A phenylalanine just beyond a glycine-rich stretch of chain is the most distinctive residue on a largely helical face of TsaB from Rhodoligotrophos, the dimerization subunit of the tRNA threonylcarbamoyltransferase complex. The same face offers aliphatic side chains, small alanines and glycines, and a few charges. The binder under study is a helical miniprotein of 93 residues. Every structure described here, and every gain, loss or tie in binding, is an estimate from computation and has not been measured.

Target sequence: MRILALDTAMNACSVAVVDAADEALTVLAVRSEPMERGHAEALIPMVGEAMSAAGLTFAELDRVAVTIGPGSFTGTRIGVSAAHGYALARGIPAAGVTTLQAVALTTRGLYPDDRDIIVLFDAQRGEVYGQAFRGPFCVPIAEPAAYTVAGAMQLLPRGSCILAGSGAHLLAQASRRGNLALADVSSLPDPVCVARLGLHARDQAMPLYLRPPDAKPQAPQILRAG

Starting binder sequence: MSRRDRRRNREAFESALRRLALFIYVFYRNRGRGGEDAEREFRRVYRIVEELERRFEEDDDEDDEEYREALEDIKRFLRVLRRDEYGGDIEDD

Structure prediction before any mutation:
């Protein structure tokens, strides 16, 4: 199974091309460029470079995987739109992967032990987007949600755990617990982890909308699948 | 601007994202060959984006600033895709 994986949700534009056979995953190409802006301009050329380096045509892809958020409003939507465009050209699935789970799996690669991983992104104004994960494959314990920093303490297990993401330090400071490890992983998922998660993902790629941090919007109740 | 107008603009933005995906599909299928289909789809989506920019310029809601920024980024994305036919890849070789 050949997978193209995209991440444009945070402060990087990242692409991976992998070949998955049974339980083995071979990395054919990886490209990652740090950036705060410019995802729209960078993504398509980087995909082209990655596919060329992998020695694959787009006709040889079986799946496109993309991070769906939380993250940058524009970056996430550019990535999801591109994933659908590539998937349509091939008649293959465009699978959505949360940025939280992708960072969790990236963190597990750096900390391959039994501790739960709690991923937290700074959502401004004393809030975080958070989710807890368990096991070697980072199975989510509950749905992702927006929390106050104090409310995010409910994600902590009784024992030791690993905190990851741009909001990890906020929770560590508020909890005052000595058994929390801060991972050296901010909010930048490894695109190979995006591909790995996309291998088994069942959901169509649609931007994840947890909650607005500002106003009570009367926004459309649903996003339409294309 | 009314609440109904803002909702209509946001719905039109989501439709433009679906149109952008279609353009990427057409562009990708025709990559390296050029062609009328890719140019036609570029003009369609670019026109939609420009119209949305005008509609969102009349909207001073701070919550819609993300939409205005996204439309600017989508225009840059479209221009990069179009220029790929003029040899950006060649200069990287």
């Amino acid at each position: 199974m050949r997978i193209l994986a995209l991440d444009t949700a945070m402060n990087a534009c990242s692409v991976a091309v992998v070949d998955a056979a049974d339980e083995a995953l071979t990395v054919l190409a990886v490209r990652s460029e740090p950036m705060e802006r410019g995802h729209a301009e960078a993504l398509i050329p980087m995909v082209g470079e990655a596919m060329s380096a992998a020695g694959l045509t787009f006709a040889e892809l079986d799946r496109v995987a993309v991070t769906i958020g939380p993250g940058s409003f524009t970056g996430t939507r550019i990535g999801v739109s591109a994933a659908h465009g590539y998937a349509l050209a091939r008649g293959i699935p465009a699978a959505g992967v949360t940025t939280l789970q992708a960072v969790a799996l990236t963190t597990r690669g750096l900390y391959p032990d039994d501790r739960d991983i709690i991923v937290l992104f700074d959502a401004q104004r004393g809030e975080v987007y958070g989710q807890a994960f368990r096991g070697p494959f980072c199975v989510p314990i509950a749905e992702p949600a927006a929390y106050t920093v104090a409310g995010a303490m409910q994600l902590l297990p009784r024992g030791s755990c690993i905190l990851a993401g741009s909001g990890a330090h906020l929770l560590a400071q508020a909890s005052r617990r000595g058994n929390l490890a801060l991972a050296d992983v901010s909010s930048l998922p490894d695109p190979v982890c995006v591909a790995r998660l996309g291998l088994h993902a069942r959901d169509q790629a649609m931007p994840l909308y947890l909650r607005p941090p500002d106003a009570k919007p009367q926004a459309p109740q649903i996003l339409r699948a294309g | 601007m009314s609440r109904r107008d803002r909702r209509r603009n946001r719905e039109a933005f989501e439709s433009a994202l679906r149109r952008l995906a279609l353009f990427i599909y057409v562009f990708y299928r025709n990559r390296g060959r050029g062609g009328e289909d890719a140019e036609r789809e570029f003009r369609r989506v670019y026109r939609i984006v420009e119209e949305l920019e005008r509609r969102f310029e009349e909207d001073d809601d701070e919550d819609d600033e993300e939409y205005r920024e996204a439309l600017e980024d989508i225009k840059r994305f479209l221009r990069v895709l179009r220029r790929d036919e003029y040899g950006g890849d060649i200069e990287d070789d």

Each candidate adds one or more substitutions to the running best, which at first is the starting binder, and is compared with it. Substitutions always refer to binder residues.

F77L is predicted to bind better and becomes the running best. The starting binder has no reliable placement on the target, whereas this candidate docks with L77, in its third helix, against the target's A40 and I78. Leucine keeps the hydrophobic character of phenylalanine without the broad, rigid ring, so it probably fits more easily among these aliphatic side chains.

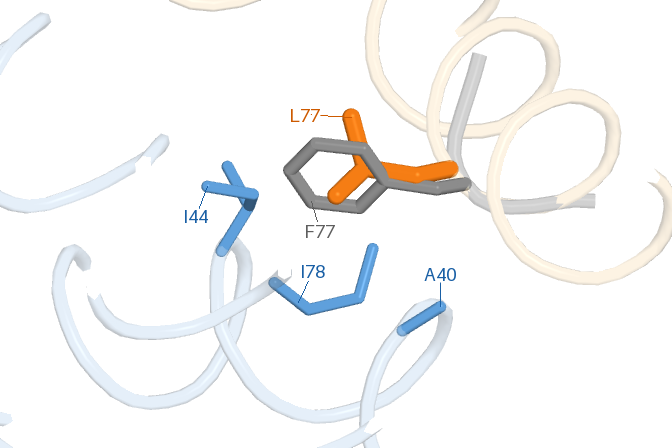
F77L beside the target's A40, I44 and I78, with the old side chain in gray, the new one in orange and target residues in blue. Dashes in these pictures mark polar contacts in a single prediction; the text counts only contacts that most of the models share.

V80L+L81V is predicted to bind worse and is set aside. In the running best, these neighbors in the third helix share a stretch of the target, V80 resting on E41 and P45, and L81 on I44. With one enlarged and the other shortened, the binder no longer settles into a dependable position. Either substitution could be responsible.

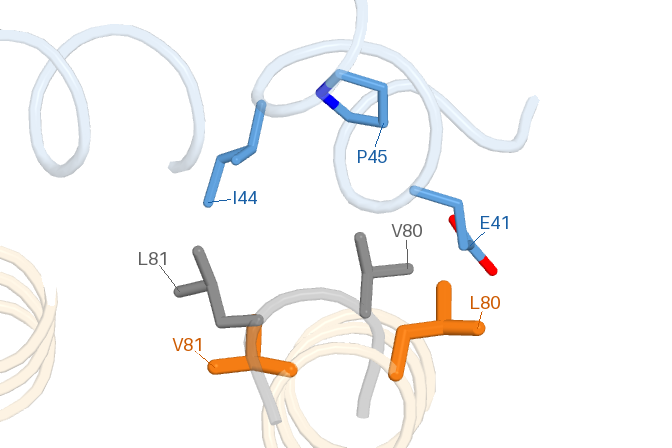
V80L+L81V near the target's E41, I44 and P45.

For L77F+V80L, the prediction is worse binding, and neither substitution is kept. The pair replaces the leucine that meets the target's A40 and I78 and the valine that meets its E41 and P45, and the docking becomes uncertain. Restoring F77 could account for that alone, so this candidate says little about L80.

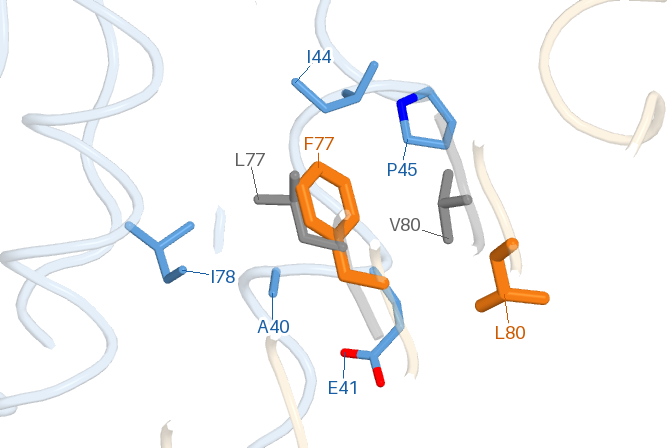
L77F+V80L with the target's A40, E41, I44, P45 and I78.

V80F is predicted to bind worse, leaving the running best unchanged. Valine lies against the target's E41 and P45, but with phenylalanine no trustworthy complex emerges. This substitution isolates position 80 and suggests that there is little room here, a reading that also fits both candidates carrying L80.

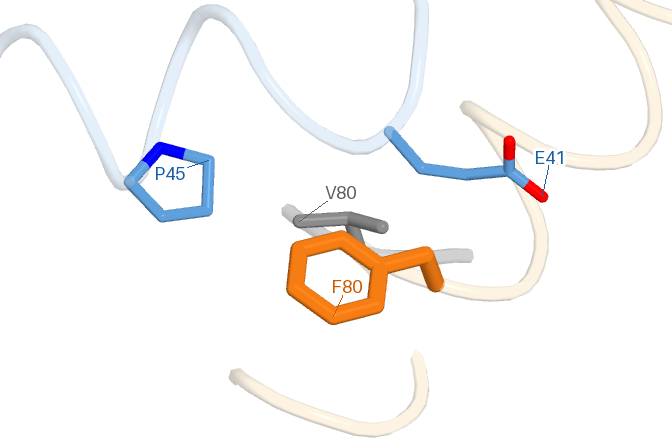
V80F next to the target's E41 and P45.

Y25I+L81H is predicted to bind far worse and is discarded. Y25, in the binder's first helix, had covered the target's L88 and A89, while L81 had met its I44. The candidate cannot be placed with confidence. A polar imidazole may be a poor partner for isoleucine, and a β-branched residue at 25 may fit awkwardly, but the two effects cannot be separated.

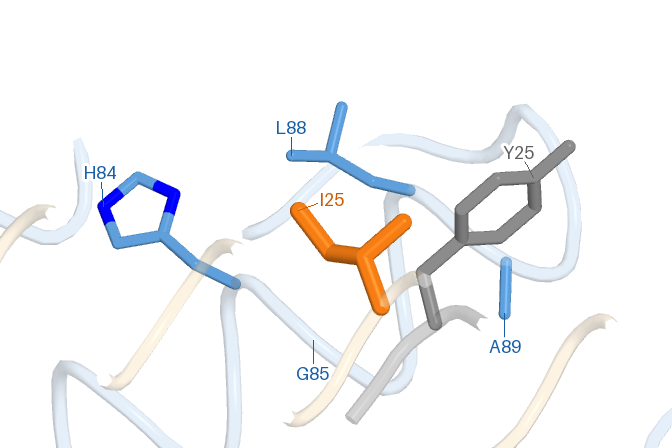
Y25I facing the target's H84, G85, L88 and A89.

With L20S, the binder is predicted to bind worse, so leucine stays. L20 extends from the first helix to the target's S81, and once it becomes serine the binding arrangement is poorly defined. Although the partner is itself a serine, a small polar residue does not help. The position may need nonpolar bulk, perhaps partly to support the binder's own fold.

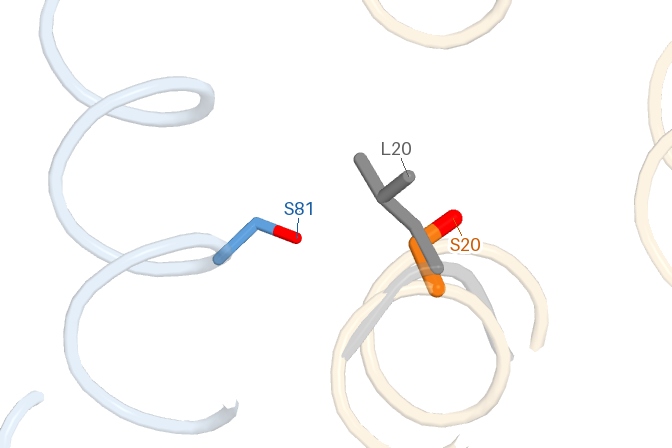
L20S opposite the target's S81.

D63V is predicted to bind worse and is not retained. D63, in the third helix, only grazes the target's P213 and K216, yet the valine variant has no convincing docked structure. So light a contact does not explain the result. Aspartate might stabilize its own helix or benefit from the lysine's positive charge.

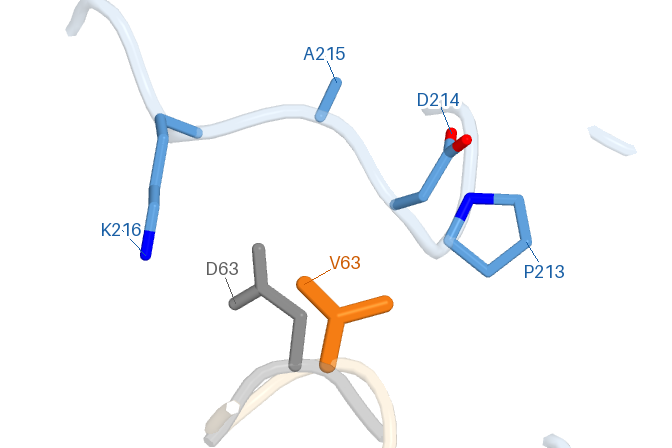
D63V near the target's P213, D214, A215 and K216.

L81V+D84Y is predicted to bind better, and both substitutions enter the running best. V81 maintains the contact that leucine made with the target's I44. D84 had no persistent partner, whereas Y84 reaches the target's P45, and an aromatic ring is well suited to the flat, nonpolar ring of proline. That new contact is a plausible source of the gain, though neither substitution is tested alone. Evidently V81, seen earlier alongside L80, can be accommodated.

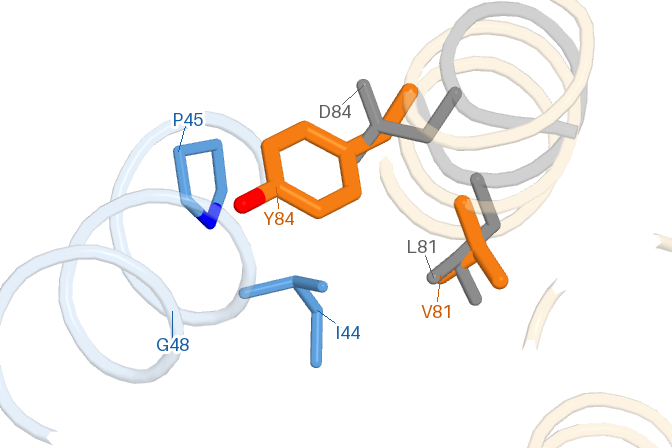
L81V+D84Y against the target's I44, P45 and G48.

The prediction for F13W is that it binds far worse, and the running best stands. F13, in the first helix, lies against the target's F73 and R77, where a phenyl ring can meet both another ring and the long side chain of arginine. Tryptophan is also aromatic, but with it the complex loses its defined geometry. The larger indole probably exceeds the available space.

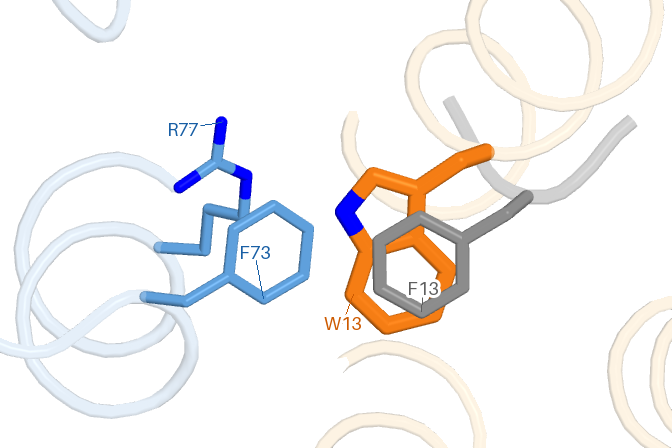
F13W beside the target's F73 and R77.

L20V is predicted to bind better and is carried forward. The shorter side chain only brushes the target's S81, where leucine made fuller contact. Elsewhere, the binder's L77 leaves the target's A40 and I78 for I44. Less bulk at position 20 may let the helices seat differently. Taken with L20S, the result suggests a preference for a side chain that is compact but still hydrophobic.

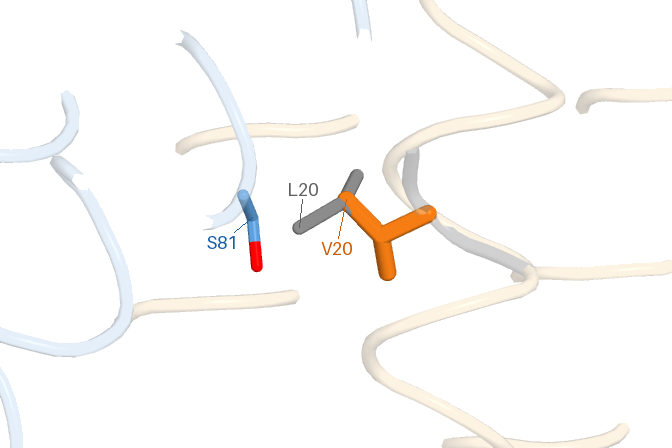
L20V opposite the target's S81.

Y28I+Y67V is predicted to bind worse, so both tyrosines remain. Y28, in the first helix, spans the target's F58 and Y86, while I28 keeps Y86 and trades F58 for A89. In the third helix, V67 still touches the target's F73, as Y67 did, and the binder as a whole moves on the surface. Losing ring-to-ring packing is a reasonable explanation, but the cost cannot be assigned to either position.

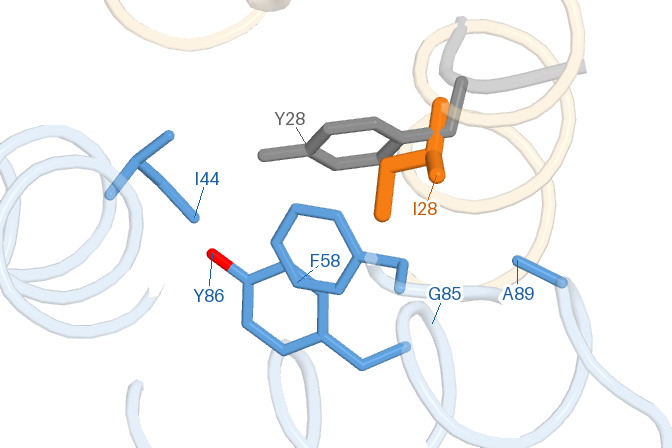
Y28I among the target's I44, F58, G85, Y86 and A89.

R76D is predicted to bind worse and is dropped. R76, in the third helix, both leans on the target's E41 and forms a salt bridge with it. Aspartate remains in contact but brings a negative charge close to the glutamate. Replacing attraction with repulsion is the likely cause of the loss.

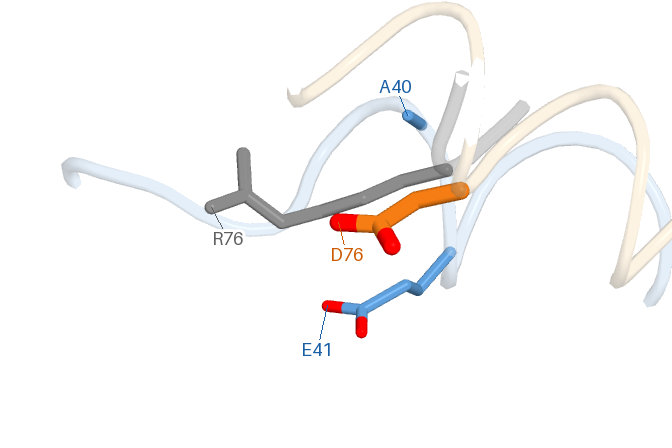
R76D beside the target's A40 and E41.

R10M+E11R yields a candidate predicted to bind worse, and it goes no further. Neither position, early in the first helix, holds a lasting contact with the target before or after substitution. The binder does change its placement, but the local contacts offer no explanation.

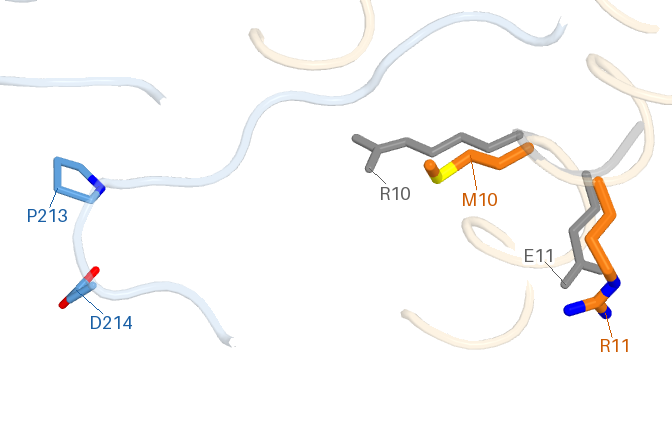
R10M+E11R with the target's P213 and D214.

I24L+E91M is predicted to bind far worse, and the running best is kept. I24, in the first helix, sits over the target's A82 and G85, whereas L24 touches only G85. M91, in a binder loop, finds the target's F58 where glutamate had no regular partner, and the binder's L77 regains the target's I78. Added contacts therefore do not guarantee a better prediction. Isoleucine's shape may suit this shallow surface, although the methionine could equally be at fault.

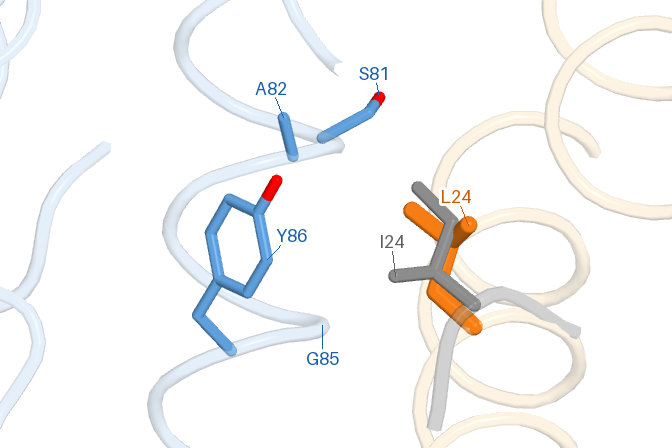
I24L over the target's S81, A82, G85 and Y86.

V80T+E85N is predicted to bind better and becomes the running best. Threonine has nearly the shape of valine and preserves its contacts with the target's E41 and P45, while its hydroxyl may be more comfortable beside a glutamate. Binder position 85 stays out of steady contact, but asparagine removes a negative charge, which could matter near the target's acidic residues. The gain belongs to the pair, and it is consistent with a need for a small side chain at 80.

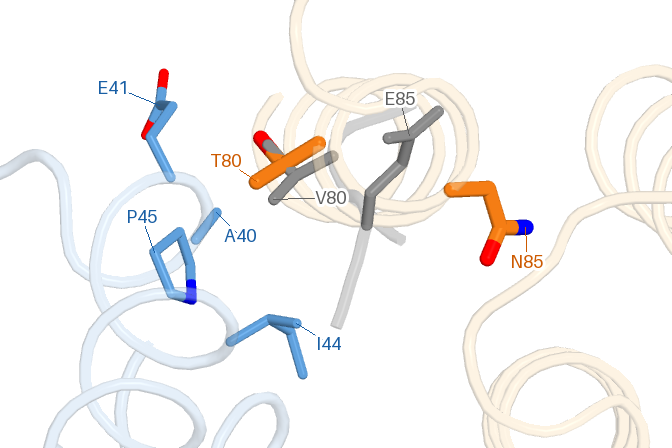
V80T+E85N near the target's A40, E41, I44 and P45.

With L77R, the design is predicted to bind far worse, and leucine is retained. In the running best, L77 nestles against the target's A40 and I44, and the arginine variant finds no reliable docking position. A long, charged side chain would be costly to bury in such nonpolar surroundings. Of the three residues tried here, the medium-sized aliphatic one fares best.

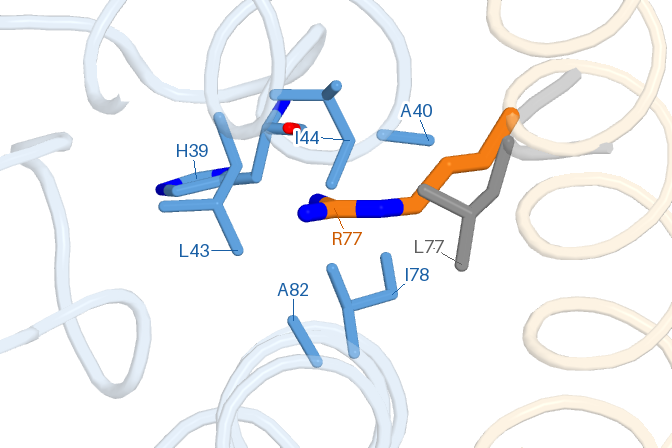
L77R, laid onto the earlier design's pose, among the target's H39, A40, L43, I44, I78 and A82.

Y25A is predicted to bind better and joins the running best. Alanine keeps tyrosine's contacts with the target's L88 and A89 and also reaches G85, while the binder's R29 gains a hydrogen bond to the backbone of L88. Removing the ring probably lets the first helix approach the target's helix more closely, with a methyl group fitting where glycine leaves space. Isoleucine, tried earlier together with L81H, would offer less of this relief.

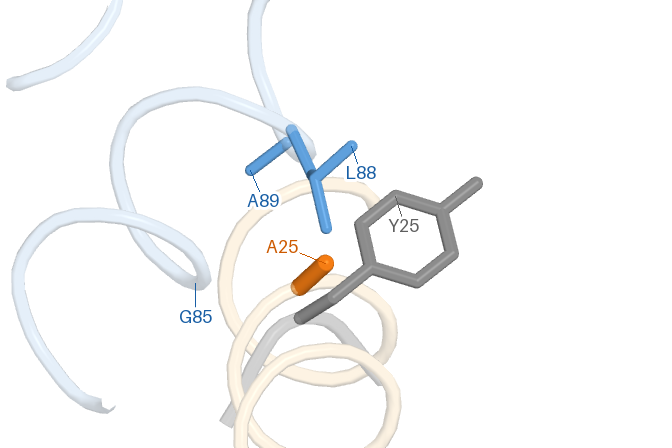
Y25A against the target's G85, L88 and A89.

D5E is predicted to bind about as well as the running best, which stays in place. Neither acidic residue, near the start of the first helix, engages the target consistently. The hydrogen bond from the binder's R29 to the target's L88 disappears in this candidate, suggesting that it contributes little.

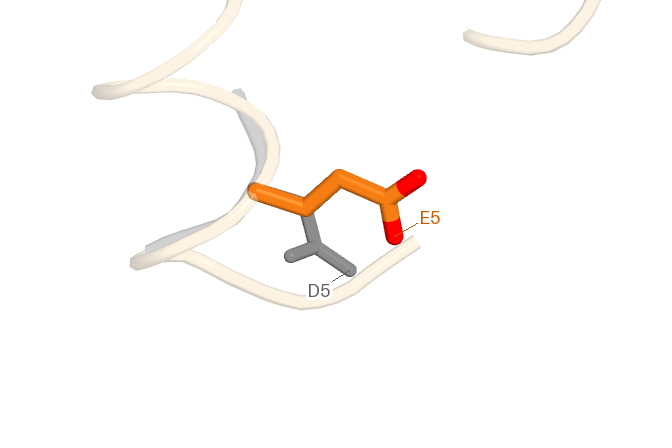
D5E, with no target residue close enough to be drawn.

The best design overall is the one completed by Y25A, carrying L20V+Y25A+F77L+V80T+L81V+D84Y+E85N. It is predicted to bind far better than the starting binder, and its interface is modelled with confidence.

Final binder sequence: MSRRDRRRNREAFESALRRVALFIAVFYRNRGRGGEDAEREFRRVYRIVEELERRFEEDDDEDDEEYREALEDIKRLLRTVRRYNYGGDIEDD

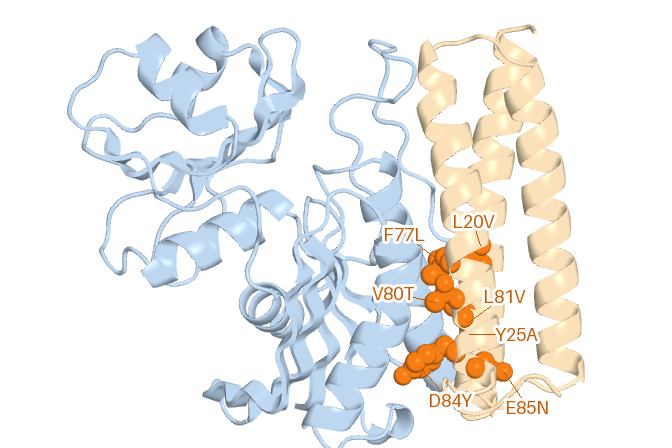
The whole final complex, with the target in pale blue, the binder in pale orange and side chains that differ from the start as orange spheres.

Against this target, the predictions favor two helices with closely fitted, mostly nonpolar faces. Along the binder's first helix, F13 meets the target's F73 and R77, L17 meets R77, and A21 meets H84. The binder's I24 and A25 cover the target's G85, with A25 extending to L88 and A89, and Y28 lies against the target's F58 and Y86. The clearest preferences here are phenylalanine over tryptophan at binder position 13, compact hydrophobic valine at 20, and alanine at 25. Support for I24 and Y28 comes only from paired substitutions.

Along the third helix, the binder's E66, Y67, A70 and D73 surround the target's F73 and T74. Beyond them, the predictions favor a positive charge at binder position 76 for the target's E41, leucine at 77 for I44, and a small β-branched residue at 80 for E41 and P45. An aliphatic residue at 81 and a tyrosine at 84, adopted together, complete the cover of the target's I44, with the ring also reaching P45 and G48.

The predictions disfavor oversized rings at binder positions 13, 25, 77 and 80, serine at 20, a buried charge at 77, and an acid facing the target's E41. Residues with little or no contact, such as the binder's D63, also deserve caution, since changing them can weaken predicted binding for reasons the interface does not reveal.